The surface in play is a patch of helices and two connecting loops on a CdiI immunity protein domain-containing protein from Agrobacterium. The helices offer mostly aromatic and aliphatic side chains, while each loop carries an acidic residue. A nanobody covers this patch with its three binding loops, CDR1, CDR2 and CDR3.

Target sequence: MSNTTIIERIKTTWYDFSVGELALTAFIDNYHRDVDAPEGLPYPLIVEAREIAHELQALVWAIKEDCVVDTLPAFRSLTAWIAKVQALRN

Starting nanobody: QVQLQESGGGLVQAGGSLRLSCAASERTLGRYVVGWFRQGPGKEREFAAAINWALGSTYYADSVKGRFTISRDNDKNTVYLQMNSLKPDDTAVYYCAAVSLLNVTGISDPSKYDYWGQGTQVTVSS

Folding the sequences together gives this model.
């Protein structure tokens, strides 16, 4: 699977999540799969994405356990990462 | 579980403004999408606006775009709906609703929201 295909899949699932058409758990499952693929993104973005994926999974677990949690730091990291990926095509 | 309480409704002249508040029992709305729905006399509930707290993304029905603004205040655990340039057609009971980010799959669909406030009446006179 090519770098372009992975980037387009990430952008599509991000859009669907951001407009409320995709649940957070489904977004995270897709994100994990895409950033673990053998081909794809520049290595520094892969490393960053794996850290973000772990933060998002911890967030999901905390929400399921009804823990008090601040979601903003993880989503700021994710939004900044998405912007870097969006810039790669151009 | 989250409990929601609306306030700020009332009577206002056409062209006027009101700000509705939706206070939540949970310390953080950051795990939720929060929406405002309205139900006019003899009508079904319809979508007005929503905010994904975590992303800060906002969504509006076409009928309110440019006139209504949804916002959040994390310190007060409250979502606001600023309603400007009000019209008689905006007369309705306004409901605050929430759904977990884990479950949201239709931001404008009232059947997709799990938690609802009791509603606050907004009446716009001509």
């Amino acid at each position: 699977m090519s770098n372009t295909t992975i980037i387009e899949r990430i952008k599509t699932t991000w859009y669907d999540f951001s407009v409320g058409e995709l649940a957070l758990t489904a977004f995270i499952d897709n994100y994990h799969r895409d950033v673990d693929a053998p081909e794809g993104l520049p290595y520094p973005l892969i490393v960053e994405a794996r850290e973000i994926a772990h933060e998002l999974q911890a967030l999901v677990w905390a929400i399921k356990e009804d823990c008090v949690v601040d979601t903003l730091p993880a989503f700021r990291s994710l939004t900044a990462w998405i912007a870097k990926v969006q810039a790669l095509r151009n | 579980q989250v409990q929601l309480q609306e306030s700020g409704g009332g009577l206002v002249q056409a062209g006027g403004s009101l700000r509705l508040s939706c206070a939540a029992s949970e310390r953080t709305l950051g795990r939720y999408v929060v929406g405002w729905f309205r139900q006019g006399p003899g009508k079904e509930r319809e979508f007005a606006a929503a905010i994904n707290w975590a992303l800060g993304s906002t969504y509006y029905a076409d009928s309110v775009k440019g006139r209504f603004t949804i916002s959040r205040d994390n310190d007060k655990n409250t979502v606001y709906l600023q309603m400007n340039s009000l019209k008689p057609d905006d007369t309705a009971v306004y409901y605050c609703a929430a759904v977990s980010l884990l479950n949201v799959t239709g931001i404008s669909d009232p059947s997709k929201y799990d938690y609802w406030g009791q509603g606050t009446q907004v009446t716009v006179s001509s």

The structures and binding effects here are a model's predictions, and none has been measured. Numbering runs sequentially along each chain rather than by an antibody scheme. Edits are always in the nanobody, and each mutant is built on and compared with the baseline, the best design so far.

What does I to P at position 107 do? This CDR3 isoleucine rests on the target's G20. The edit is predicted to be tolerated, with no real gain, so the baseline stays. Proline keeps G20 and reaches its neighbor E21, while the hydrogen bond to the target's S18 backbone passes from nanobody Y59 to N52.

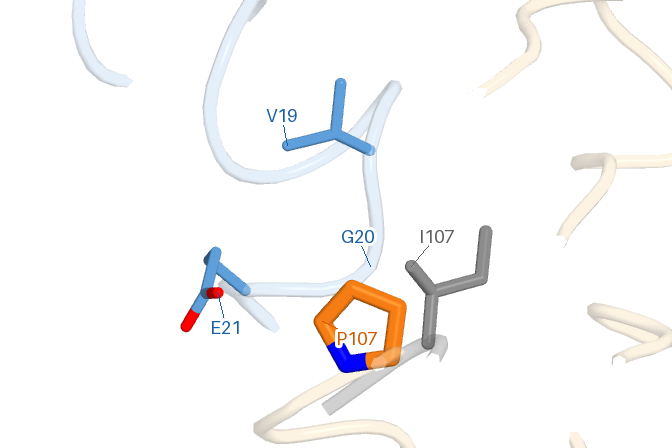
I107P beside target V19, G20 and E21, with the old side chain gray, the new one orange and target residues blue, as in all close-ups. Dashes in these pictures mark polar contacts in a single prediction; some don't hold up in repeat predictions, and the text doesn't count them.

What about L to N at position 55, S to R at 100 and V to I at 104? L55 in CDR2 nestles among the target's W14, F17, S18 and F75. In CDR3, S100 grazes target I63, and V104 lies on target G20 with its backbone bonded to A23. This mutant is expected to be a much weaker binder, with no reliable placement. A polar amide may suit that aromatic cluster poorly, though any of the edits could be responsible.

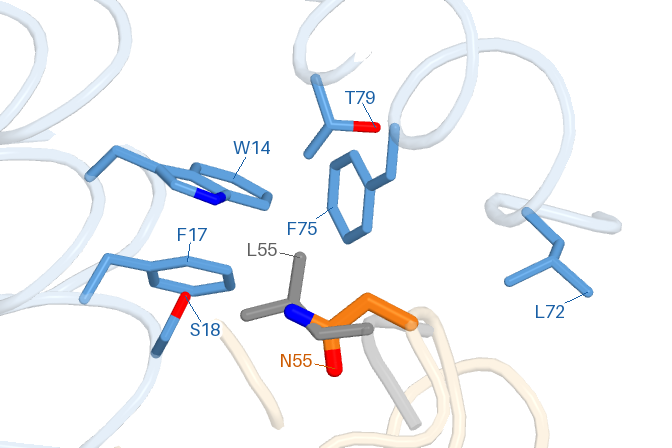
L55N with target W14, F17, S18 and F75.

Does T to S at position 28 matter? This CDR1 threonine has no lasting contact with the target. Predicted binding is essentially unchanged. Serine makes no steady contact either, and the edit is not kept.

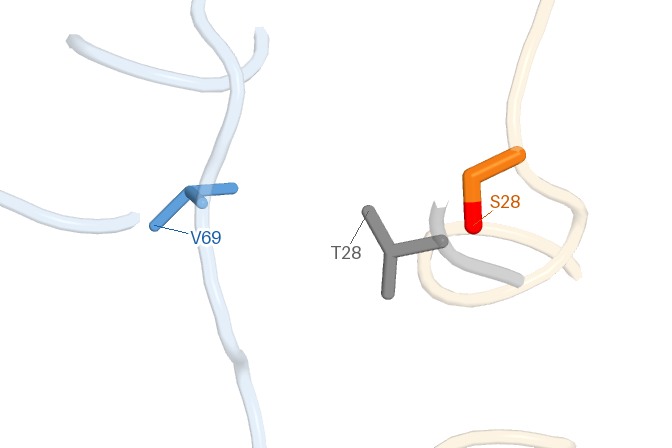
T28S near target V69.

How do G to P at position 30 and R to S at 31 fare? G30's backbone hydrogen bonds to the target's T71. R31 leans on target I63, forms a salt bridge with D66 and bonds to the C67 backbone. The pair is predicted to be tolerated, leaving the baseline in place. Proline only brushes target V69 and T71, and serine keeps just I63, so these polar links appear dispensable.

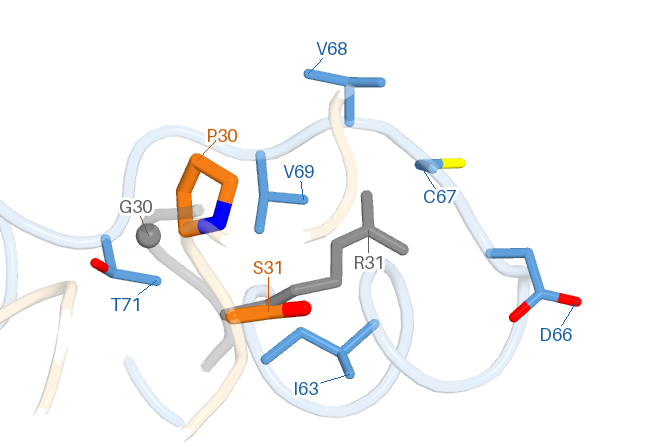
G30P and R31S with target I63, D66, C67, V69 and T71.

And G to L at position 30 with T to H at 105? G30 holds that bond to target T71, while T105 in CDR3 skims the target's G20, E21 and A23. Together they are predicted to destabilize the complex. The mutant's position is uncertain, so contacts cannot say why.

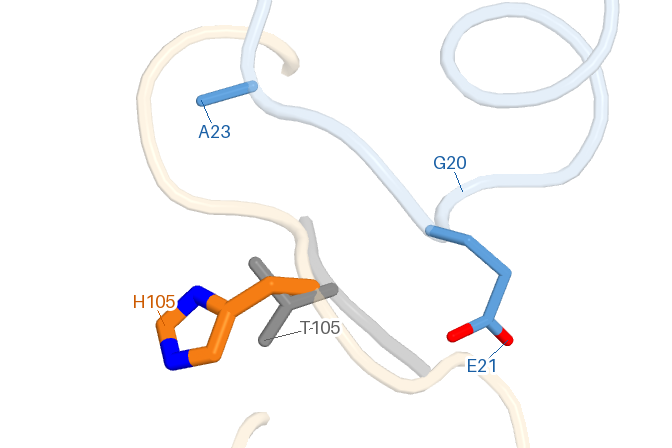
T105H with target G20, E21 and A23.

What if A to N at position 54 joins I to P at 107? A54 in CDR2 touches the target's F75, and I107 its G20. Predicted stability hardly moves, and neither edit is adopted. Asparagine keeps F75 and adds a hydrogen bond to target T71, while proline again reaches E21. The new bond may only repay the cost of shedding water.

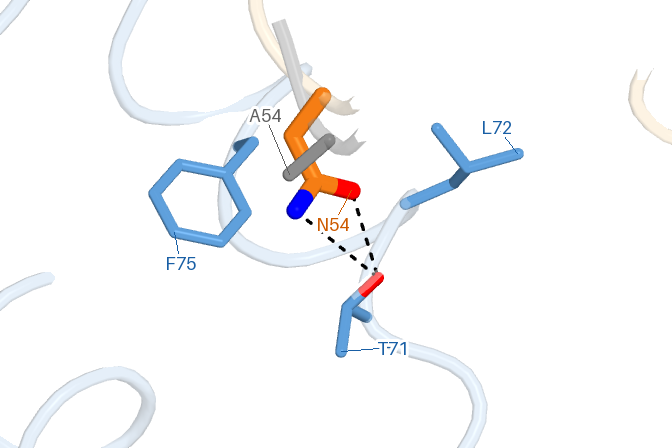
A54N with target T71, L72 and F75.

What comes of N to K at position 52, S to T at 57 and L to R at 101? In CDR2, N52 and S57 lightly touch the target's F17 and S18, respectively. L101 in CDR3 meets target F75 and pairs backbones with L24. The combination is predicted to be severely damaging, and no convincing arrangement emerges. Placing positive charges against aromatic, greasy surface is a plausible cause.

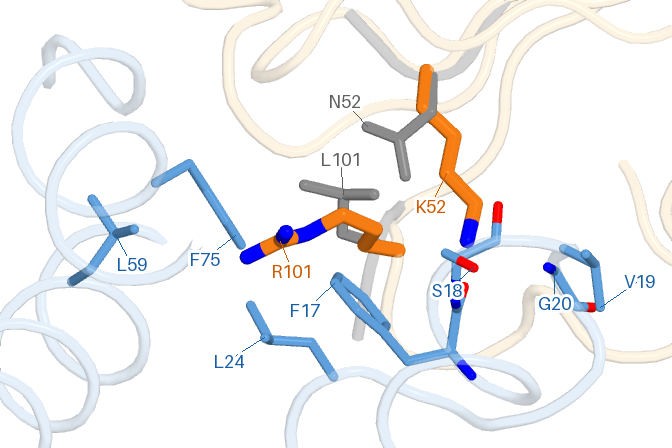
L101R and N52K, superimposed on the baseline, with target F17, S18, L24 and F75.

How about R to I at position 31, A to N at 54 and V to G at 104? The old residues engage the target's I63, D66 and C67, its F75, and its G20 and A23, respectively. A weaker binder is expected, with no dependable structure. Since N54 and another replacement for R31 were tolerated, suspicion falls on isoleucine specifically or on a CDR3 loosened by glycine.

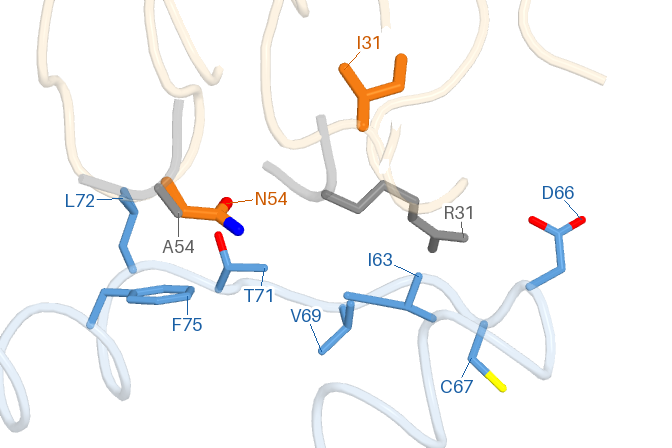
R31I and A54N, superimposed on the baseline, with target I63, D66, T71 and F75.

What follows from G to L at position 30, T to N at 105 and I to F at 107? G30 bonds to target T71, and T105 and I107 flank the target's G20 loop. The set is predicted to be damaging, and its docking is unclear. Both mutants carrying L30 fall behind, but both also alter position 105, so the blame cannot be assigned.

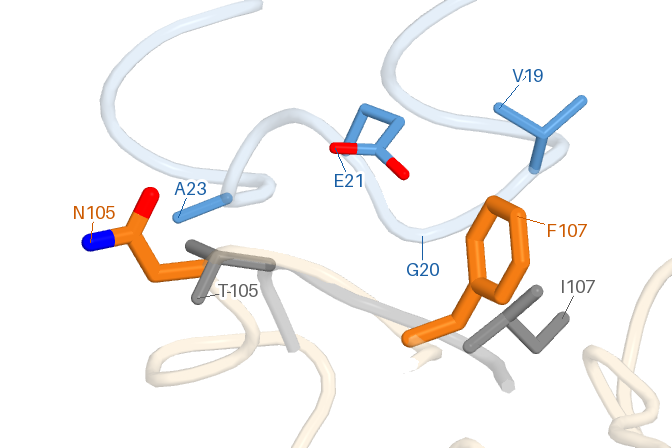
I107F and T105N with target V19, G20, E21 and A23.

What happens with V to A at position 104 and I to P at 107? Both old side chains lie on the target's G20, and V104 also pairs backbones with A23. This mutant is predicted to stabilize the complex greatly and becomes the baseline. A104 keeps the A23 bond, P107 spreads across target V19, G20 and E21, and nanobody T105 gains a backbone bond to G20. Nanobody N52 and S57 now engage target S18. Proline alone made little difference, so alanine appears decisive, at least in its company. A smaller side chain probably lets the two loops settle closer.

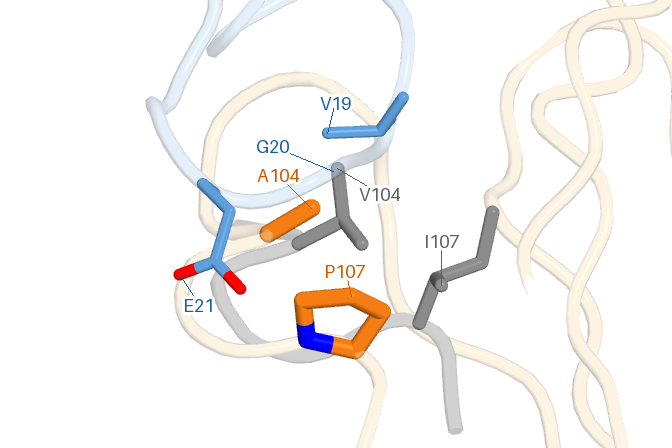
V104A and I107P with target V19, G20 and E21.

Where do L to N at position 55, L to V at 102 and A to Y at 104 lead? L55 occupies the target's aromatic cluster, L102 lies against its L24, V60, I63 and K64, and A104 bonds to its A23. The complex is predicted to be strongly destabilized, with no trustworthy model of the interface. Lost hydrophobic contact and crowding at 104 could both contribute.

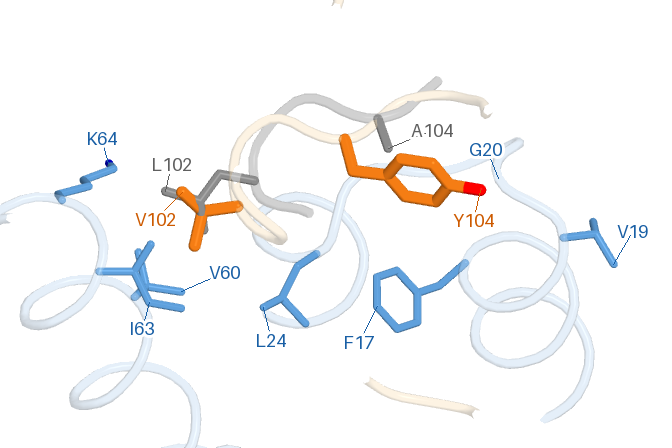
L102V and A104Y with target G20, L24, V60, I63 and K64.

What of A to G at position 104 and G to R at 106? Their backbones bond to the target's A23 and G20, respectively. The result is expected to be a far weaker binder. It docks differently, with G104 glancing off target H54 and R106 against W61. Arginine may not fit where glycine did, and G104 may make the loop too flexible.

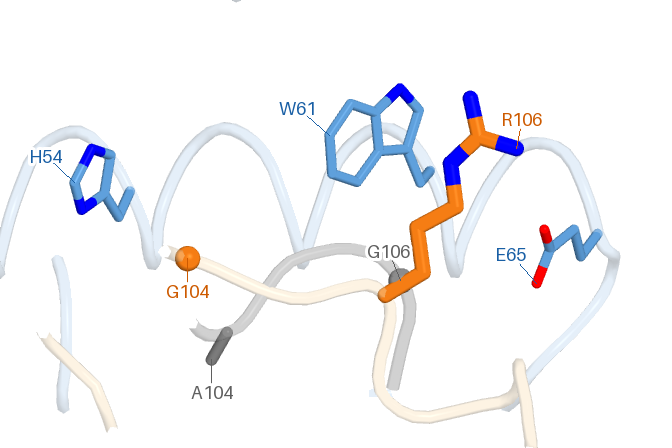
A104G and G106R, with the designs superimposed, near target H54, W61 and E65.

What is the effect of N to D at position 52 and A to P at 54? N52 bonds to the target's S18 backbone, and A54 touches its F75. These edits are predicted to be highly damaging. Proline keeps F75, but aspartate loses steady contact, and the backbone bonds of nanobody A104 and T105 disappear. Aspartate lacks asparagine's side-chain hydrogen donor, and proline may also distort CDR2.

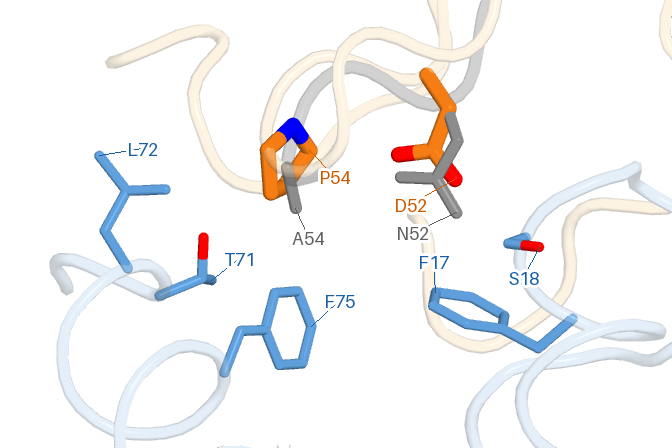
N52D and A54P with target F17, S18, T71 and F75.

How do S to T at position 57, N to D at 103 and D to S at 114 play out? S57 rests on the target's S18, N103 just reaches its A23, and D114 has no steady contact. The trio is predicted to be advantageous, and all three edits enter the baseline. Their contacts stay the same, and a salt bridge from nanobody R27 to target D66 is lost, so the contacts do not explain the gain.

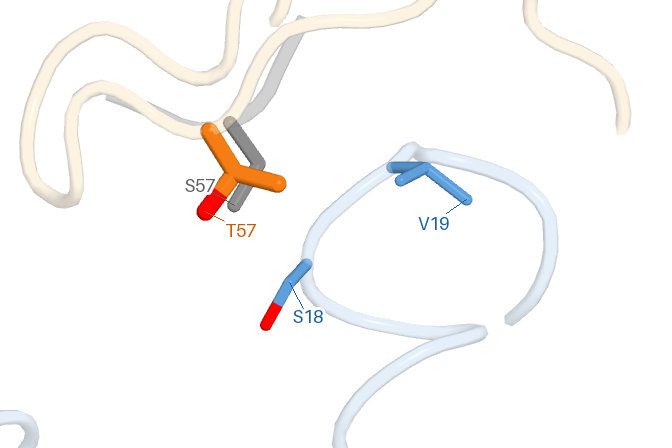
S57T with target S18 and V19.

What does L to Y at position 101 bring? The leucine now touches the target's F17 and F75 and pairs backbones with L24. This mutant is expected to be a stronger binder and becomes the baseline. Tyrosine retains those contacts and adds target T71, although nanobody L102 slips off L24. The larger ring likely fills the space beside the phenylalanines better.

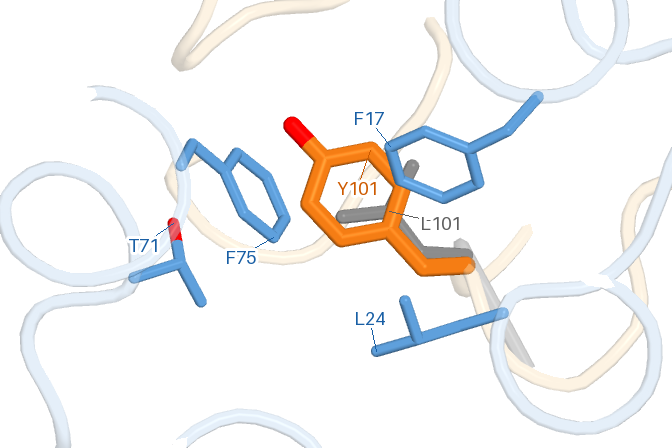
L101Y with target F17, L24, T71 and F75.

What about D to V at position 103 and T to R at 105? D103 grazes the target's A23, and T105 pairs backbones with its G20. A large destabilization is predicted. R105 keeps the G20 bond, but V103 has no steady contact and nanobody A104 loses its bond to A23. The shape of CDR3 may depend on these residues despite their scant side-chain contact.

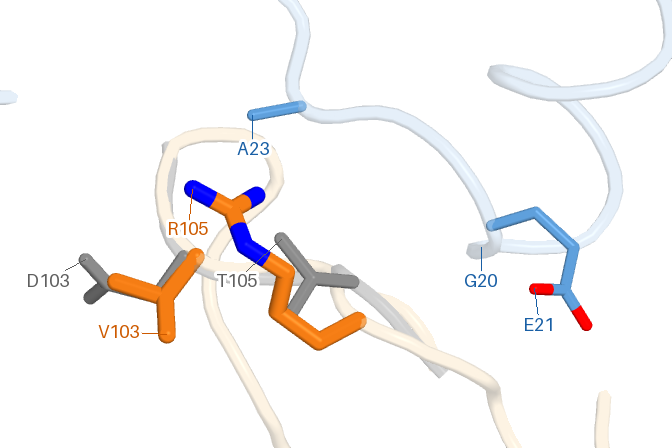
D103V and T105R with target G20, E21 and A23.

And A to I at position 54, T to V at 57 and Y to K at 59? A54 meets the target's F75, T57 its S18, and Y59 brushes its V19. This mutant is expected to bind much more weakly. I54 adds target L72, V57 adds V19, and K59 forms a salt bridge with E21. However, nanobody G30 loses target T71, and Y101 loses T71 and F75, perhaps displaced by the bulkier isoleucine.

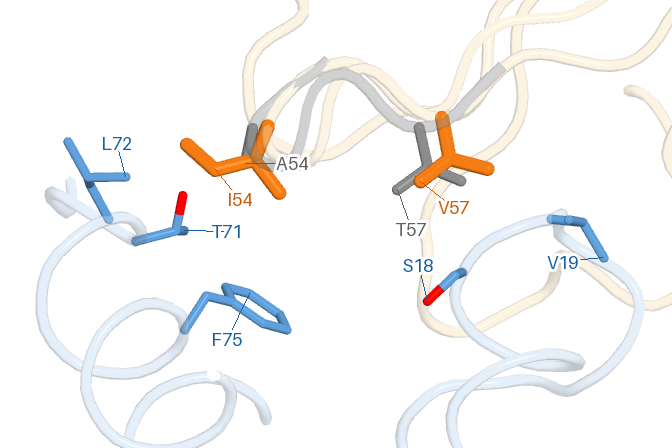
A54I and T57V with target S18, V19, T71, L72 and F75.

The best design carries T57, Y101, D103, A104, P107 and S114, and is predicted to form a much more stable complex than the start, with a confidently modelled interface.

Final nanobody: QVQLQESGGGLVQAGGSLRLSCAASERTLGRYVVGWFRQGPGKEREFAAAINWALGTTYYADSVKGRFTISRDNDKNTVYLQMNSLKPDDTAVYYCAAVSYLDATGPSDPSKYSYWGQGTQVTVSS

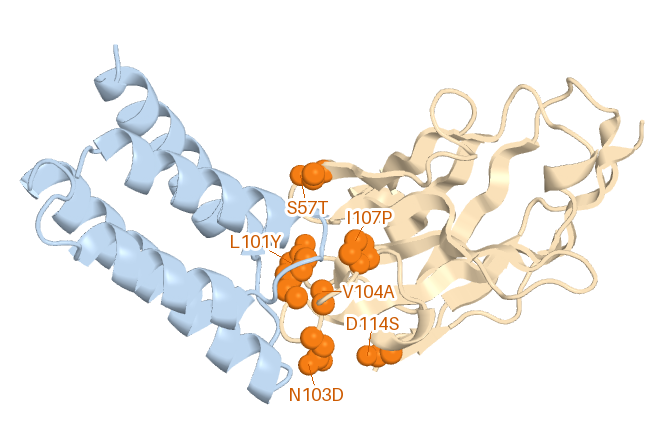
The final complex, with the target pale blue, the nanobody pale orange and side chains that differ from the start as orange spheres.

For this target, the predictions favor hydrophobic cover on the helices and a close backbone fit along the G20 loop. On the helices, that means leucine at nanobody position 55 against target W14, F17 and F75, tyrosine at 101 beside F17, T71 and F75, and leucine at 102 against V60, I63 and K64. Along the loop, they favor compact residues at 104 to 107 (alanine, threonine, glycine and proline), with backbone bonds to target G20 and A23. Nanobody N52 donates a hydrogen bond to target S18, while the polar links from CDR1 look optional.

The patterns to avoid come from combined edits and are less certain: bulk at 104 to 106, glycine at 104, charge at 52 or 101, a polar residue at 55, and isoleucine or proline at 54. Extra contacts are not expected to help if they cost the fit of Y101 or the backbone pairing of CDR3.